# An antibody Fv against a Micromonospora carrier domain

## The starting design and how it sits

The starting design is an antibody Fv whose loops lie across helices and a neighbouring loop of its target, a carrier domain-containing protein from Micromonospora sp. CB01531. All structures and outcomes here are computed predictions, with no laboratory measurement behind them.

Target sequence: MFALVCQEICDALPYVEQGSIAGDISMRDLGANSLERMDVVVCSSHRLNIIVTADRLRDVDTIDGLVDVLWAAVQETA

Starting design: VH: EVQLQQSGAELVRPGSSVKISCKGSGYTFNYGALNWVKQRPGQGLEWIGQIIPVFDLINYNGKFKGKATLTADKSSSTAYMQLSSLTSEDSAVYFCASEGKRLIFAMDFWGQGTSVTVSS VL: DIVLTQSPASLTVSLGQRATISCRASESLIYFGINFLHWYQQKPGQPPKLLIYRASNLASGIPARFSGSGSRTDFTLTINPVEADDVATYYCQQSLLKPYTFGGGTKLEIK

The two are predicted to dock like this:
């Protein structure tokens, strides 16, 4: 899960190195604007065959937080 | 340039199995989703499933679970679909199609199709 | 499964006129402002070819006389003006949720 999200981040932000991504930082800390953050969420959701509503993401800030929400959504559809 | 090359036409007997190949280029194959689509003669399109090789993710249309088995060989950039317990209902053209580019979310590259004919 | 209903099933238009094809989804196809609805053209003996992605975006190499519109559940493919090369079957397809599903197709013919 974390590896998938990191790949989407690197694809959306081409100058970010995958090895520089820690789970306790935010996509804003990596320089992502709102469209780029939406890109990561939408592409990750599409890969995982899930729908995550904006309200589930409202309090998510860190990459670990995003991974946790996506993982929970995957388990709910399993 | 993305090209998907499929294996040739198959004439097979009921109750047997067939394995169709789809060879692609490296990047699209490794990071993209490779979809399989069925089209019976004179009929519409039906999604069978997809494989995303880099994440070992496979999604099946429930209608084709137990009928179709999707695999991939990353080193040869080749995907495979095996169809089992063949009946006349499985006679169709089968396409592989990739979701190659980010943020398109559509099947933007298609193989030429593989005709499977199941006859007694 | 998300059902896509295309209308009409077949359409005959004069060369140079406008063709309009409808696709209606059983569920909304919008997610974070993106409509996961696409249009394909298929000629006999050929694989489908992507025309329009995400409801309204023209695919690479597709002439500007093809356009898409609509949102959520109601979508339209427009061909204007229709040319002889446009004789084909047209399909809508959704990729919001698996299984991906296609509309039943619309066969375009020229008078």
């Amino acid at each position: 899960m974390f590896a998938l999200v990191c790949q989407e981040i690197c694809d959306a932000l081409p100058y970010v190195e995958q090895g520089s991504i820690a789970g306790d930082i935010s996509m804003r800390d990596l320089g992502a604007n709102s469209l780029e953050r939406m890109d990561v969420v939408v592409c990750s959701s599409h890969r995982l065959n899930i729908i995550v509503t904006a309200d589930r993401l409202r309090d998510v800030d860190t990459i670990d937080g995003l991974v946790d929400v996506l993982w929970a959504a995957v388990q709910e559809t399993a | 340039e993305v090209q998907l090359q499929q294996s040739g036409a198959e004439l097979v007997r009921p109750g047997s199995s067939v394995k169709i190949s789809c060879k692609g280029s490296g990047y699209t194959f490794n990071y993209g989703a490779l979809n399989w689509v069925k089209q019976r003669p004179g009929q519409g399109l039906e999604w069978i499933g997809q494989i995303i090789p880099v994440f070992d993710l496979i999604n099946y249309n429930g209608k084709f679970k137990g009928k179709a088995t999707l695999t991939a060989d990353k080193s040869s950039s080749t995907a495979y679909m095996q169809l089992s317990s063949l009946t006349s209902e499985d006679s169709a053209v089968y396409f592989c199609a990739s979701e190659g580019k980010r943020l398109i979310f559509a099947m933007d590259f298609w193989g030429q199709g593989t005709s499977v004919t199941v006859s007694s | 499964d998300i059902v896509l209903t295309q209308s009409p099933a077949s359409l005959t238009v004069s060369l140079g006129q406008r063709a309009t094809i409808s696709c209606r989804a059983s569920e909304s196809l919008i997610y974070f402002g993106i409509n996961f609805l696409h249009w394909y053209q298929q000629k006999p003996g050929q694989p489908p070819k992507l025309l329009i992605y995400r409801a309204s975006n023209l695919a690479s190499g597709i002439p500007a006389r093809f356009s898409g519109s609509g949102s959520r559940t109601d979508f339209t493919l427009t061909i204007n003006p229709v040319e002889a090369d446009d004789v084909a079957t047209y399909y809508c397809q959704q990729s919001l949720l698996k299984p991906y599903t296609f509309g039943g197709g619309t066969k375009l013919e020229i008078k």

The prefixes H: and L: mark the antibody's heavy and light chains, and target residues have no prefix. Numbering runs sequentially along each chain.

In CDR-H3, H:Phe105 rests on Val42, Cys43 and His46, while H:Arg102 reaches the acidic Glu8, Asp11 and Asp39. His46 also hydrogen-bonds with H:Glu99 and L:Tyr100. On one flank, H:Tyr31 and H:Phe55 meet Gln7 and Arg47. On the other, L:Tyr31 lies against the loop at Ile51 and Val52, and L:Phe32 covers a hydrophobic patch that includes Met38 and Val41.

Each variant is built from and compared with the working design, meaning the best one so far.

## The central helix and the acidic patch

What happens with methionine in place of H:Arg102, glycine in place of H:Phe105 and phenylalanine in place of L:Tyr31? The arginine pairs with the acidic patch, H:Phe105 covers Val42, Cys43 and His46, and the tyrosine hydrogen-bonds to Ser45 and the Val52 backbone.

Result: A large predicted loss. The variant cannot be placed reliably on the target, so its contacts are unknown and no single substitution can be blamed.

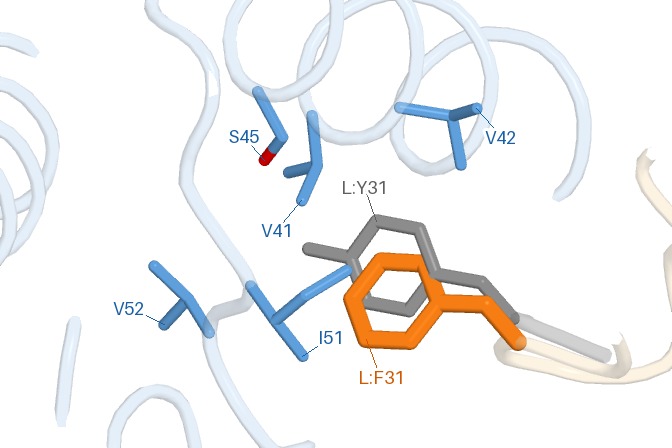
Phenylalanine (orange) in place of L:Tyr31 (gray), overlaid on the earlier pose near target residues Ser45, Ile51 and Val52 (blue). Throughout, dashed lines are the polar contacts of just the one model drawn; the discussion ignores those that don't recur across predictions.

How does arginine in place of H:Tyr31 fare? This CDR-H1 tyrosine leans on Gln7, and its backbone hydrogen-bonds to Arg47.

Result: The variant comes out ahead in the prediction and becomes the working design. Arginine keeps the backbone bond and adds a salt bridge to Asp11, so a long, positive side chain probably suits the edge of the acidic patch.

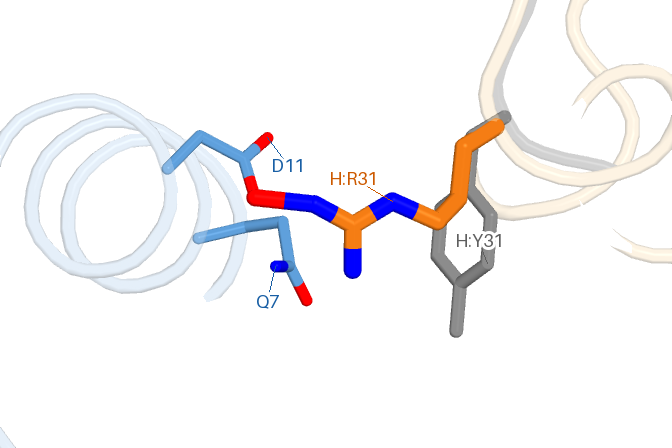
Arginine in place of H:Tyr31, with Gln7 and Asp11.

What follows from proline in place of H:Arg102, arginine in place of L:Lys98 and leucine in place of L:Tyr100? H:Arg102 pairs with Glu8 and Asp39. In CDR-L3, the lysine contacts Asn49 and the His46 backbone, and the tyrosine hydrogen-bonds to His46.

Result: The prediction is essentially unchanged, and the working design stays. Proline and leucine make no lasting contact, while L:Arg98 holds Asn49 and bonds to the Arg47 backbone. The contacts do not explain why giving up so much costs so little.

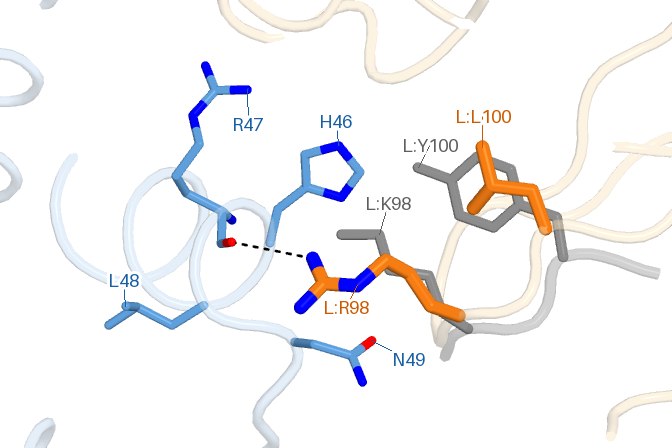
Arginine in place of L:Lys98 and leucine in place of L:Tyr100, near His46, Arg47 and Asn49.

## The rim at Leu4 and Arg47

What does valine in place of H:Leu57 do? This CDR-H2 leucine only grazes Leu4 and Arg47.

Result: The predicted effect is negative. Valine, a carbon shorter, has no consistent target contact, which suggests that reach matters even at the rim.

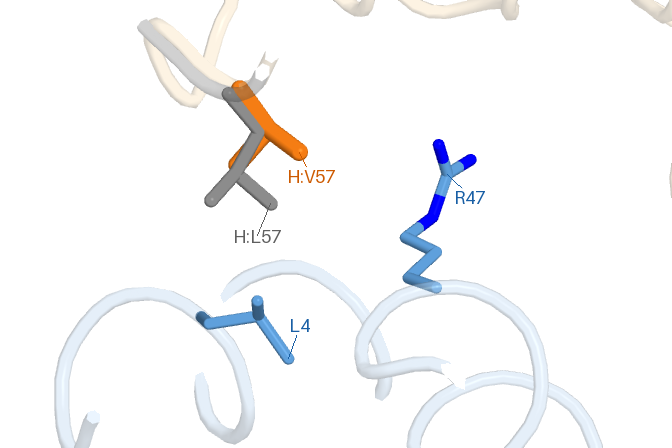
Valine in place of H:Leu57, with Leu4 and Arg47.

And what of isoleucine in place of H:Leu57, at the same glancing contact?

Result: The variant comes out about level in the prediction, and leucine stays. Isoleucine still brushes Leu4 and Arg47. It branches near the backbone as valine does, so length is the likelier explanation for valine's loss.

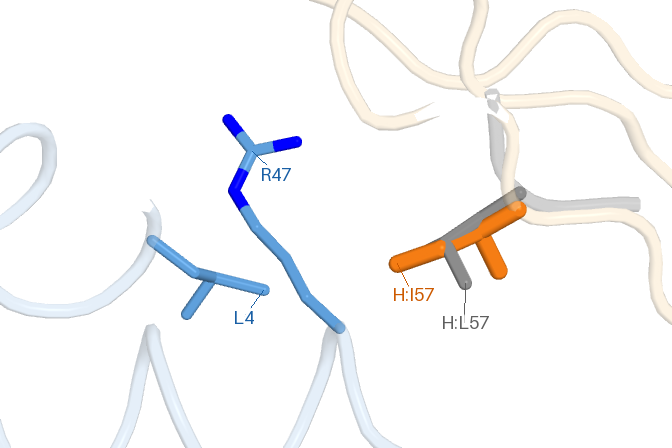
Isoleucine in place of H:Leu57, with Leu4 and Arg47.

## The aromatic rings around Val42 and His46

How does the complex respond to isoleucine in place of L:Phe36? This CDR-L1 ring lightly touches Val42 and His46.

Result: The substitution is predicted to destabilize the complex. Isoleucine loses those contacts, and L:Tyr31 no longer packs against Val52. The ring may help position its neighbours.

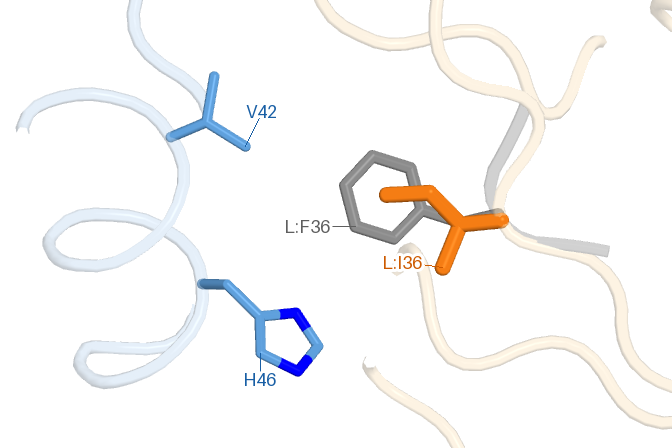
Isoleucine in place of L:Phe36, with Val42 and His46.

What is the effect of leucine in place of H:Phe105, whose ring spans Val42, Cys43 and His46?

Result: The variant comes out behind in the prediction. Leucine holds only His46, although L:Ile34 now meets Val42. A smaller, branched side chain apparently cannot cover the helix as a broad ring does.

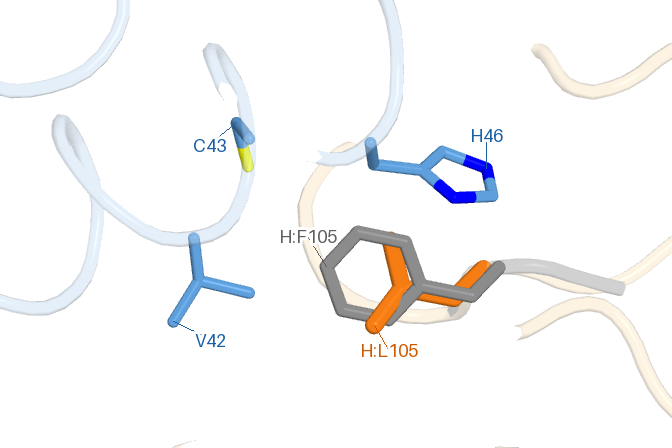
Leucine in place of H:Phe105, with Val42, Cys43 and His46.

What about phenylalanine in place of L:Tyr31 on its own? The tyrosine lies on Ser45, Ile51 and Val52, hydrogen-bonding to Ser45 and the Val52 backbone.

Result: There is no clear predicted change, so tyrosine is retained. Phenylalanine gives up the hydrogen bonds but keeps the packing and adds Val42. The ring seems to matter more than its hydroxyl.

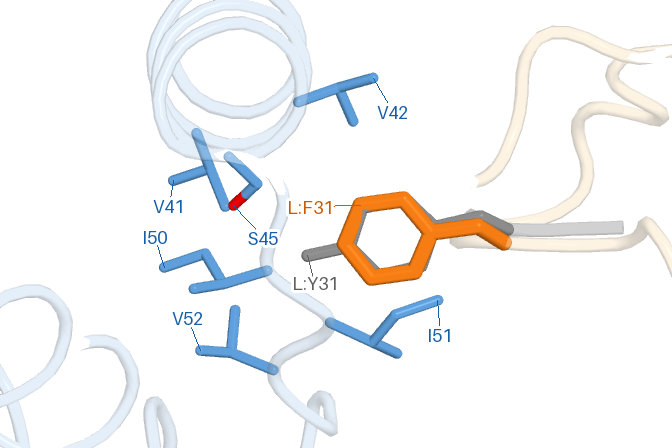
Phenylalanine in place of L:Tyr31, among Val42, Ser45, Ile51 and Val52.

What does glycine in place of H:Phe105 do alone, at the contact with Val42, Cys43 and His46?

Result: The predicted effect is strongly negative. Glycine hardly reaches His46, H:Glu99 loses its bond to that histidine, and the loop's salt bridges rearrange. Lost packing and added flexibility probably both contribute, and they could account for the earlier large loss involving this substitution.

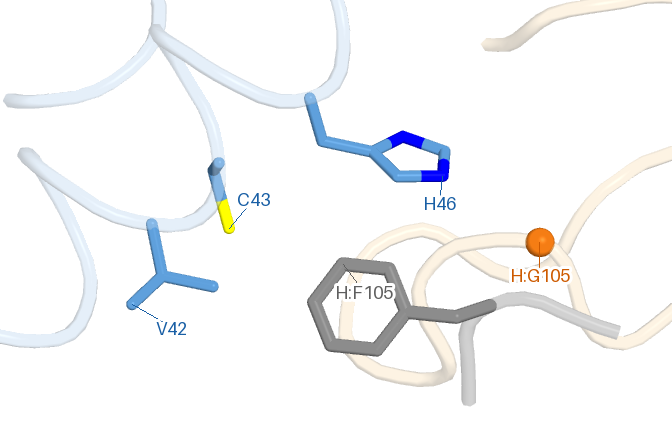
Glycine in place of H:Phe105, with Val42, Cys43 and His46.

## The flanking loops and CDR-H3

What comes of asparagine in place of H:Thr28, a CDR-H1 residue with no persistent target contact?

Result: A predicted gain, and the substitution joins the working design. Asparagine makes no persistent contact either, so the interface offers no explanation.

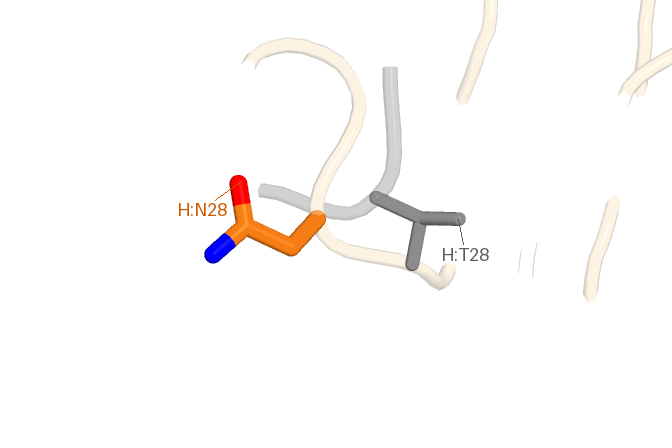
Asparagine in place of H:Thr28, with no target residue close enough to show.

How do tyrosine in place of H:Arg31, tyrosine in place of H:Arg102 and glycine in place of H:Leu103 fare together? Both arginines form salt bridges to the acidic patch, and the leucine rests on Asp39 and Cys43.

Result: The variant falls far behind in the prediction. H:Tyr31 touches Gln7, H:Tyr102 lies on Asp11, Ala12 and Cys43, and glycine loses the leucine's contacts. Removing both positive charges is a plausible cause, though the substitutions are not separated here.

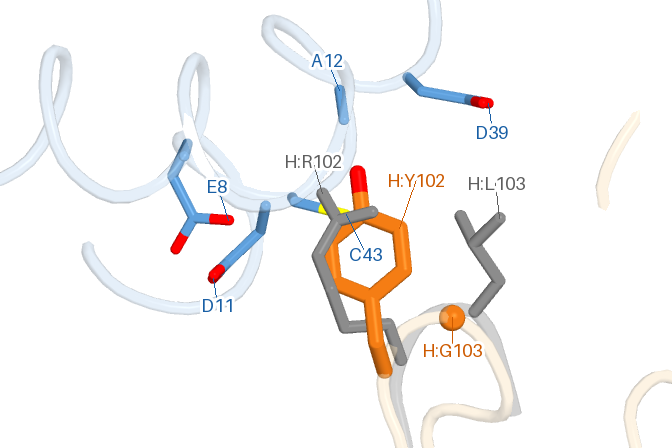
Tyrosine in place of H:Arg102 and glycine in place of H:Leu103, near Glu8, Asp11, Asp39 and Cys43.

What happens with arginine in place of L:Tyr31, the ring against Ser45, Ile51 and Val52?

Result: It is predicted to destabilize the complex greatly. Arginine keeps only Ile51, and L:Leu96 loses its own contact there. A flexible, charged side chain is probably a poor match for this largely nonpolar surface.

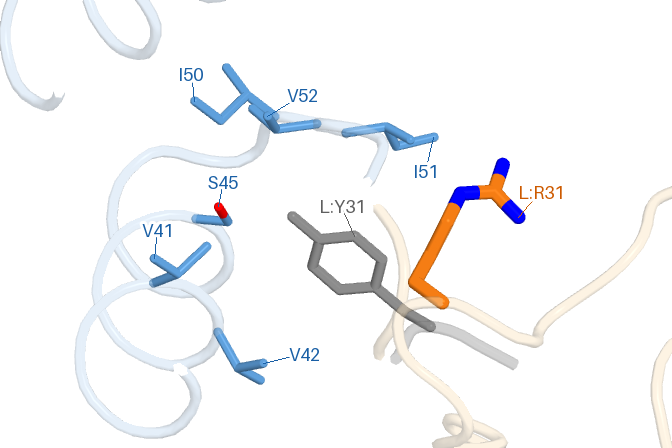
Arginine in place of L:Tyr31, with Ser45, Ile51 and Val52.

What is the combined effect of histidine in place of H:Gly32, tryptophan in place of H:Phe55 and glycine in place of H:Leu103? H:Gly32 has no regular target partner, the phenylalanine sits on Leu4 and Gln7, and the leucine meets Asp39 and Cys43.

Result: The predicted effect is positive, and all three enter the working design. Tryptophan extends its packing to Ala3, histidine brushes Arg47, and glycine just reaches Cys43. H:Arg102 gains contact with Cys43 and a bond to the Glu8 backbone, although it approaches the similarly charged Arg47. The wider ring or a more pliable CDR-H3 may help, but neither can be credited alone.

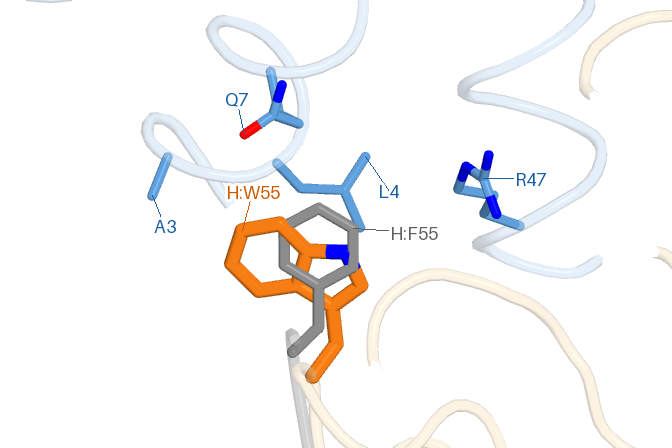
Tryptophan in place of H:Phe55, with Ala3, Leu4, Gln7 and Arg47.

## CDR-L1 and CDR-H3 along the central helix

How does tryptophan in place of L:Phe36 fare, where phenylalanine skims Val42 and His46?

Result: A predicted loss. Tryptophan settles against Val42, but the hydrogen bonds from H:Glu99 to His46 and from the H:Arg31 backbone to Arg47 disappear. Extra bulk may shift the pose, and since isoleucine also loses, this site seems sensitive to shape.

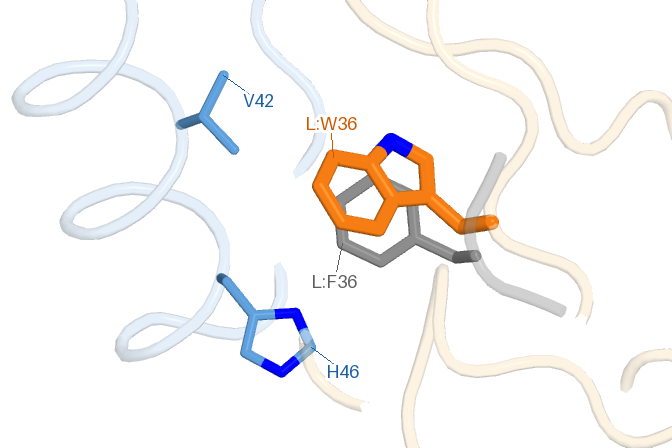
Tryptophan in place of L:Phe36, with Val42 and His46.

What does tryptophan in place of L:Tyr31 bring? The tyrosine now touches Val42, Ser45, Ile51 and Val52, with its hydrogen bonds intact.

Result: This variant comes out behind in the prediction. Tryptophan keeps the packing and the Val52 bond but not the Ser45 bond, while His46 loses its bond to H:Glu99 and its packing with L:Tyr100. Phenylalanine manages without the Ser45 bond, so disturbance from the larger ring is the likelier cause.

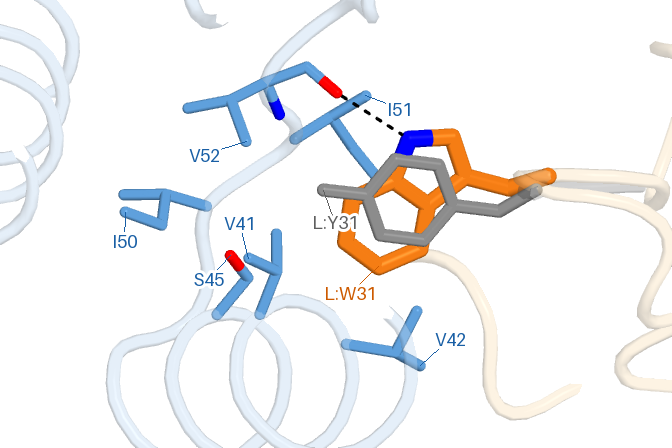
Tryptophan in place of L:Tyr31, among Val42, Ser45, Ile51 and Val52.

What follows from phenylalanine in place of H:Trp55, lysine in place of H:Arg102 and leucine in place of L:Ile30? The tryptophan covers Ala3, Leu4 and Gln7, the arginine pairs with Glu8, Asp11 and Asp39, and the isoleucine has no lasting target contact.

Result: The predicted loss is large. Phenylalanine covers the same residues and leucine stays out of contact, but lysine retains a salt bridge only to Asp39. Its compact charge may span the patch less well than arginine's broad guanidinium group. That inference is tentative, since the variant with proline here comes out level.

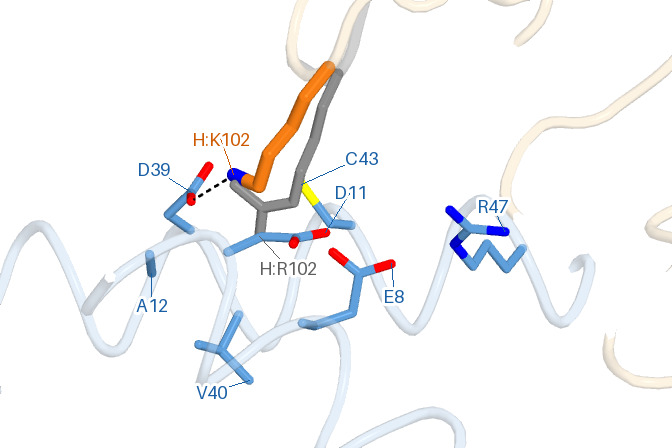
Lysine in place of H:Arg102, near Glu8, Asp11, Asp39 and Cys43.

What happens with aspartate in place of H:Glu99, tyrosine in place of H:Phe105 and valine in place of L:Ile34? The glutamate hydrogen-bonds to His46, the phenylalanine covers Val42, Cys43 and His46, and the isoleucine grazes Val42.

Result: Together they are predicted to destabilize the complex severely. Tyrosine keeps the ring's contacts, but the shorter aspartate and valine lose theirs, and H:Arg102 no longer pairs with Asp11. Lost reach or a poorly accommodated hydroxyl could be responsible.

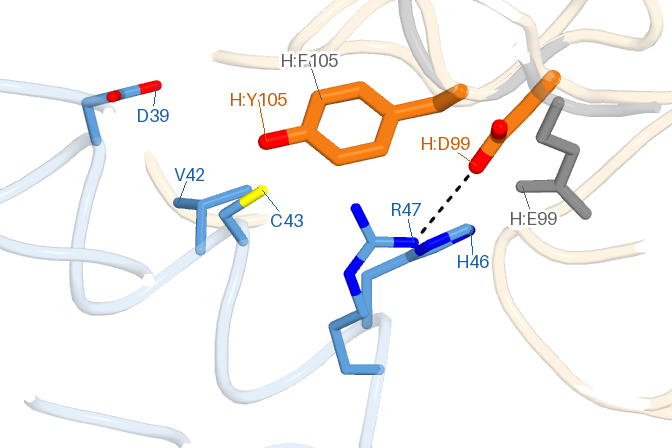
Tyrosine in place of H:Phe105 and aspartate in place of H:Glu99, with Val42, Cys43 and His46.

## The whole interface

The best design carries asparagine in place of H:Thr28, arginine in place of H:Tyr31, histidine in place of H:Gly32, tryptophan in place of H:Phe55 and glycine in place of H:Leu103. It comes out far ahead of the start in the prediction, with a confidently modelled interface.

Final design: VH: EVQLQQSGAELVRPGSSVKISCKGSGYNFNRHALNWVKQRPGQGLEWIGQIIPVWDLINYNGKFKGKATLTADKSSSTAYMQLSSLTSEDSAVYFCASEGKRGIFAMDFWGQGTSVTVSS VL: DIVLTQSPASLTVSLGQRATISCRASESLIYFGINFLHWYQQKPGQPPKLLIYRASNLASGIPARFSGSGSRTDFTLTINPVEADDVATYYCQQSLLKPYTFGGGTKLEIK

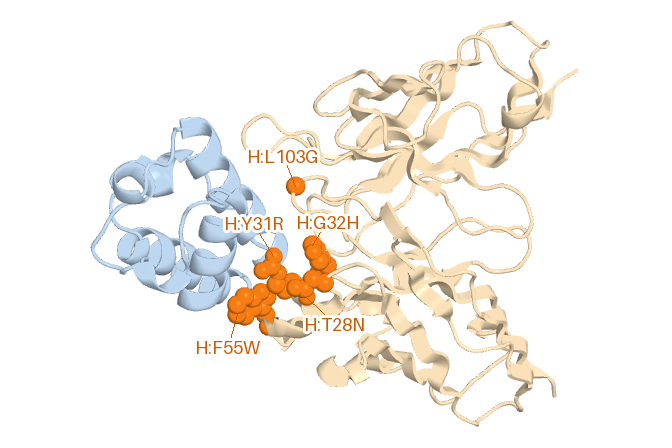
The final complex, with the target pale blue, the antibody pale orange and the side chains that differ from the start as orange spheres.

## What this target wants from a binder

The predictions favor an aromatic core with positive charge beside it. Phenylalanine at H:105 covers Val42, Cys43 and His46, while tyrosine or phenylalanine at L:31 covers Ser45, Ile51 and Val52. Arginine at H:31 reaches Asp11. Arginine at H:102 spans the acidic patch, although its contribution is never isolated.

At the edges, they favor phenylalanine at L:36 and leucine or isoleucine at H:57, despite faint contacts. H:Asn28 helps for no visible reason, and H:His32, H:Trp55 and H:Gly103 are supported only as a set.

They argue against shrinking H:Phe105 or H:Leu57, putting arginine or tryptophan at L:31, and putting isoleucine or tryptophan at L:36. Several losing variants also break the bond between H:Glu99 and His46, so the predictions favor side chains that fit their own patch while leaving the contacts around that histidine intact.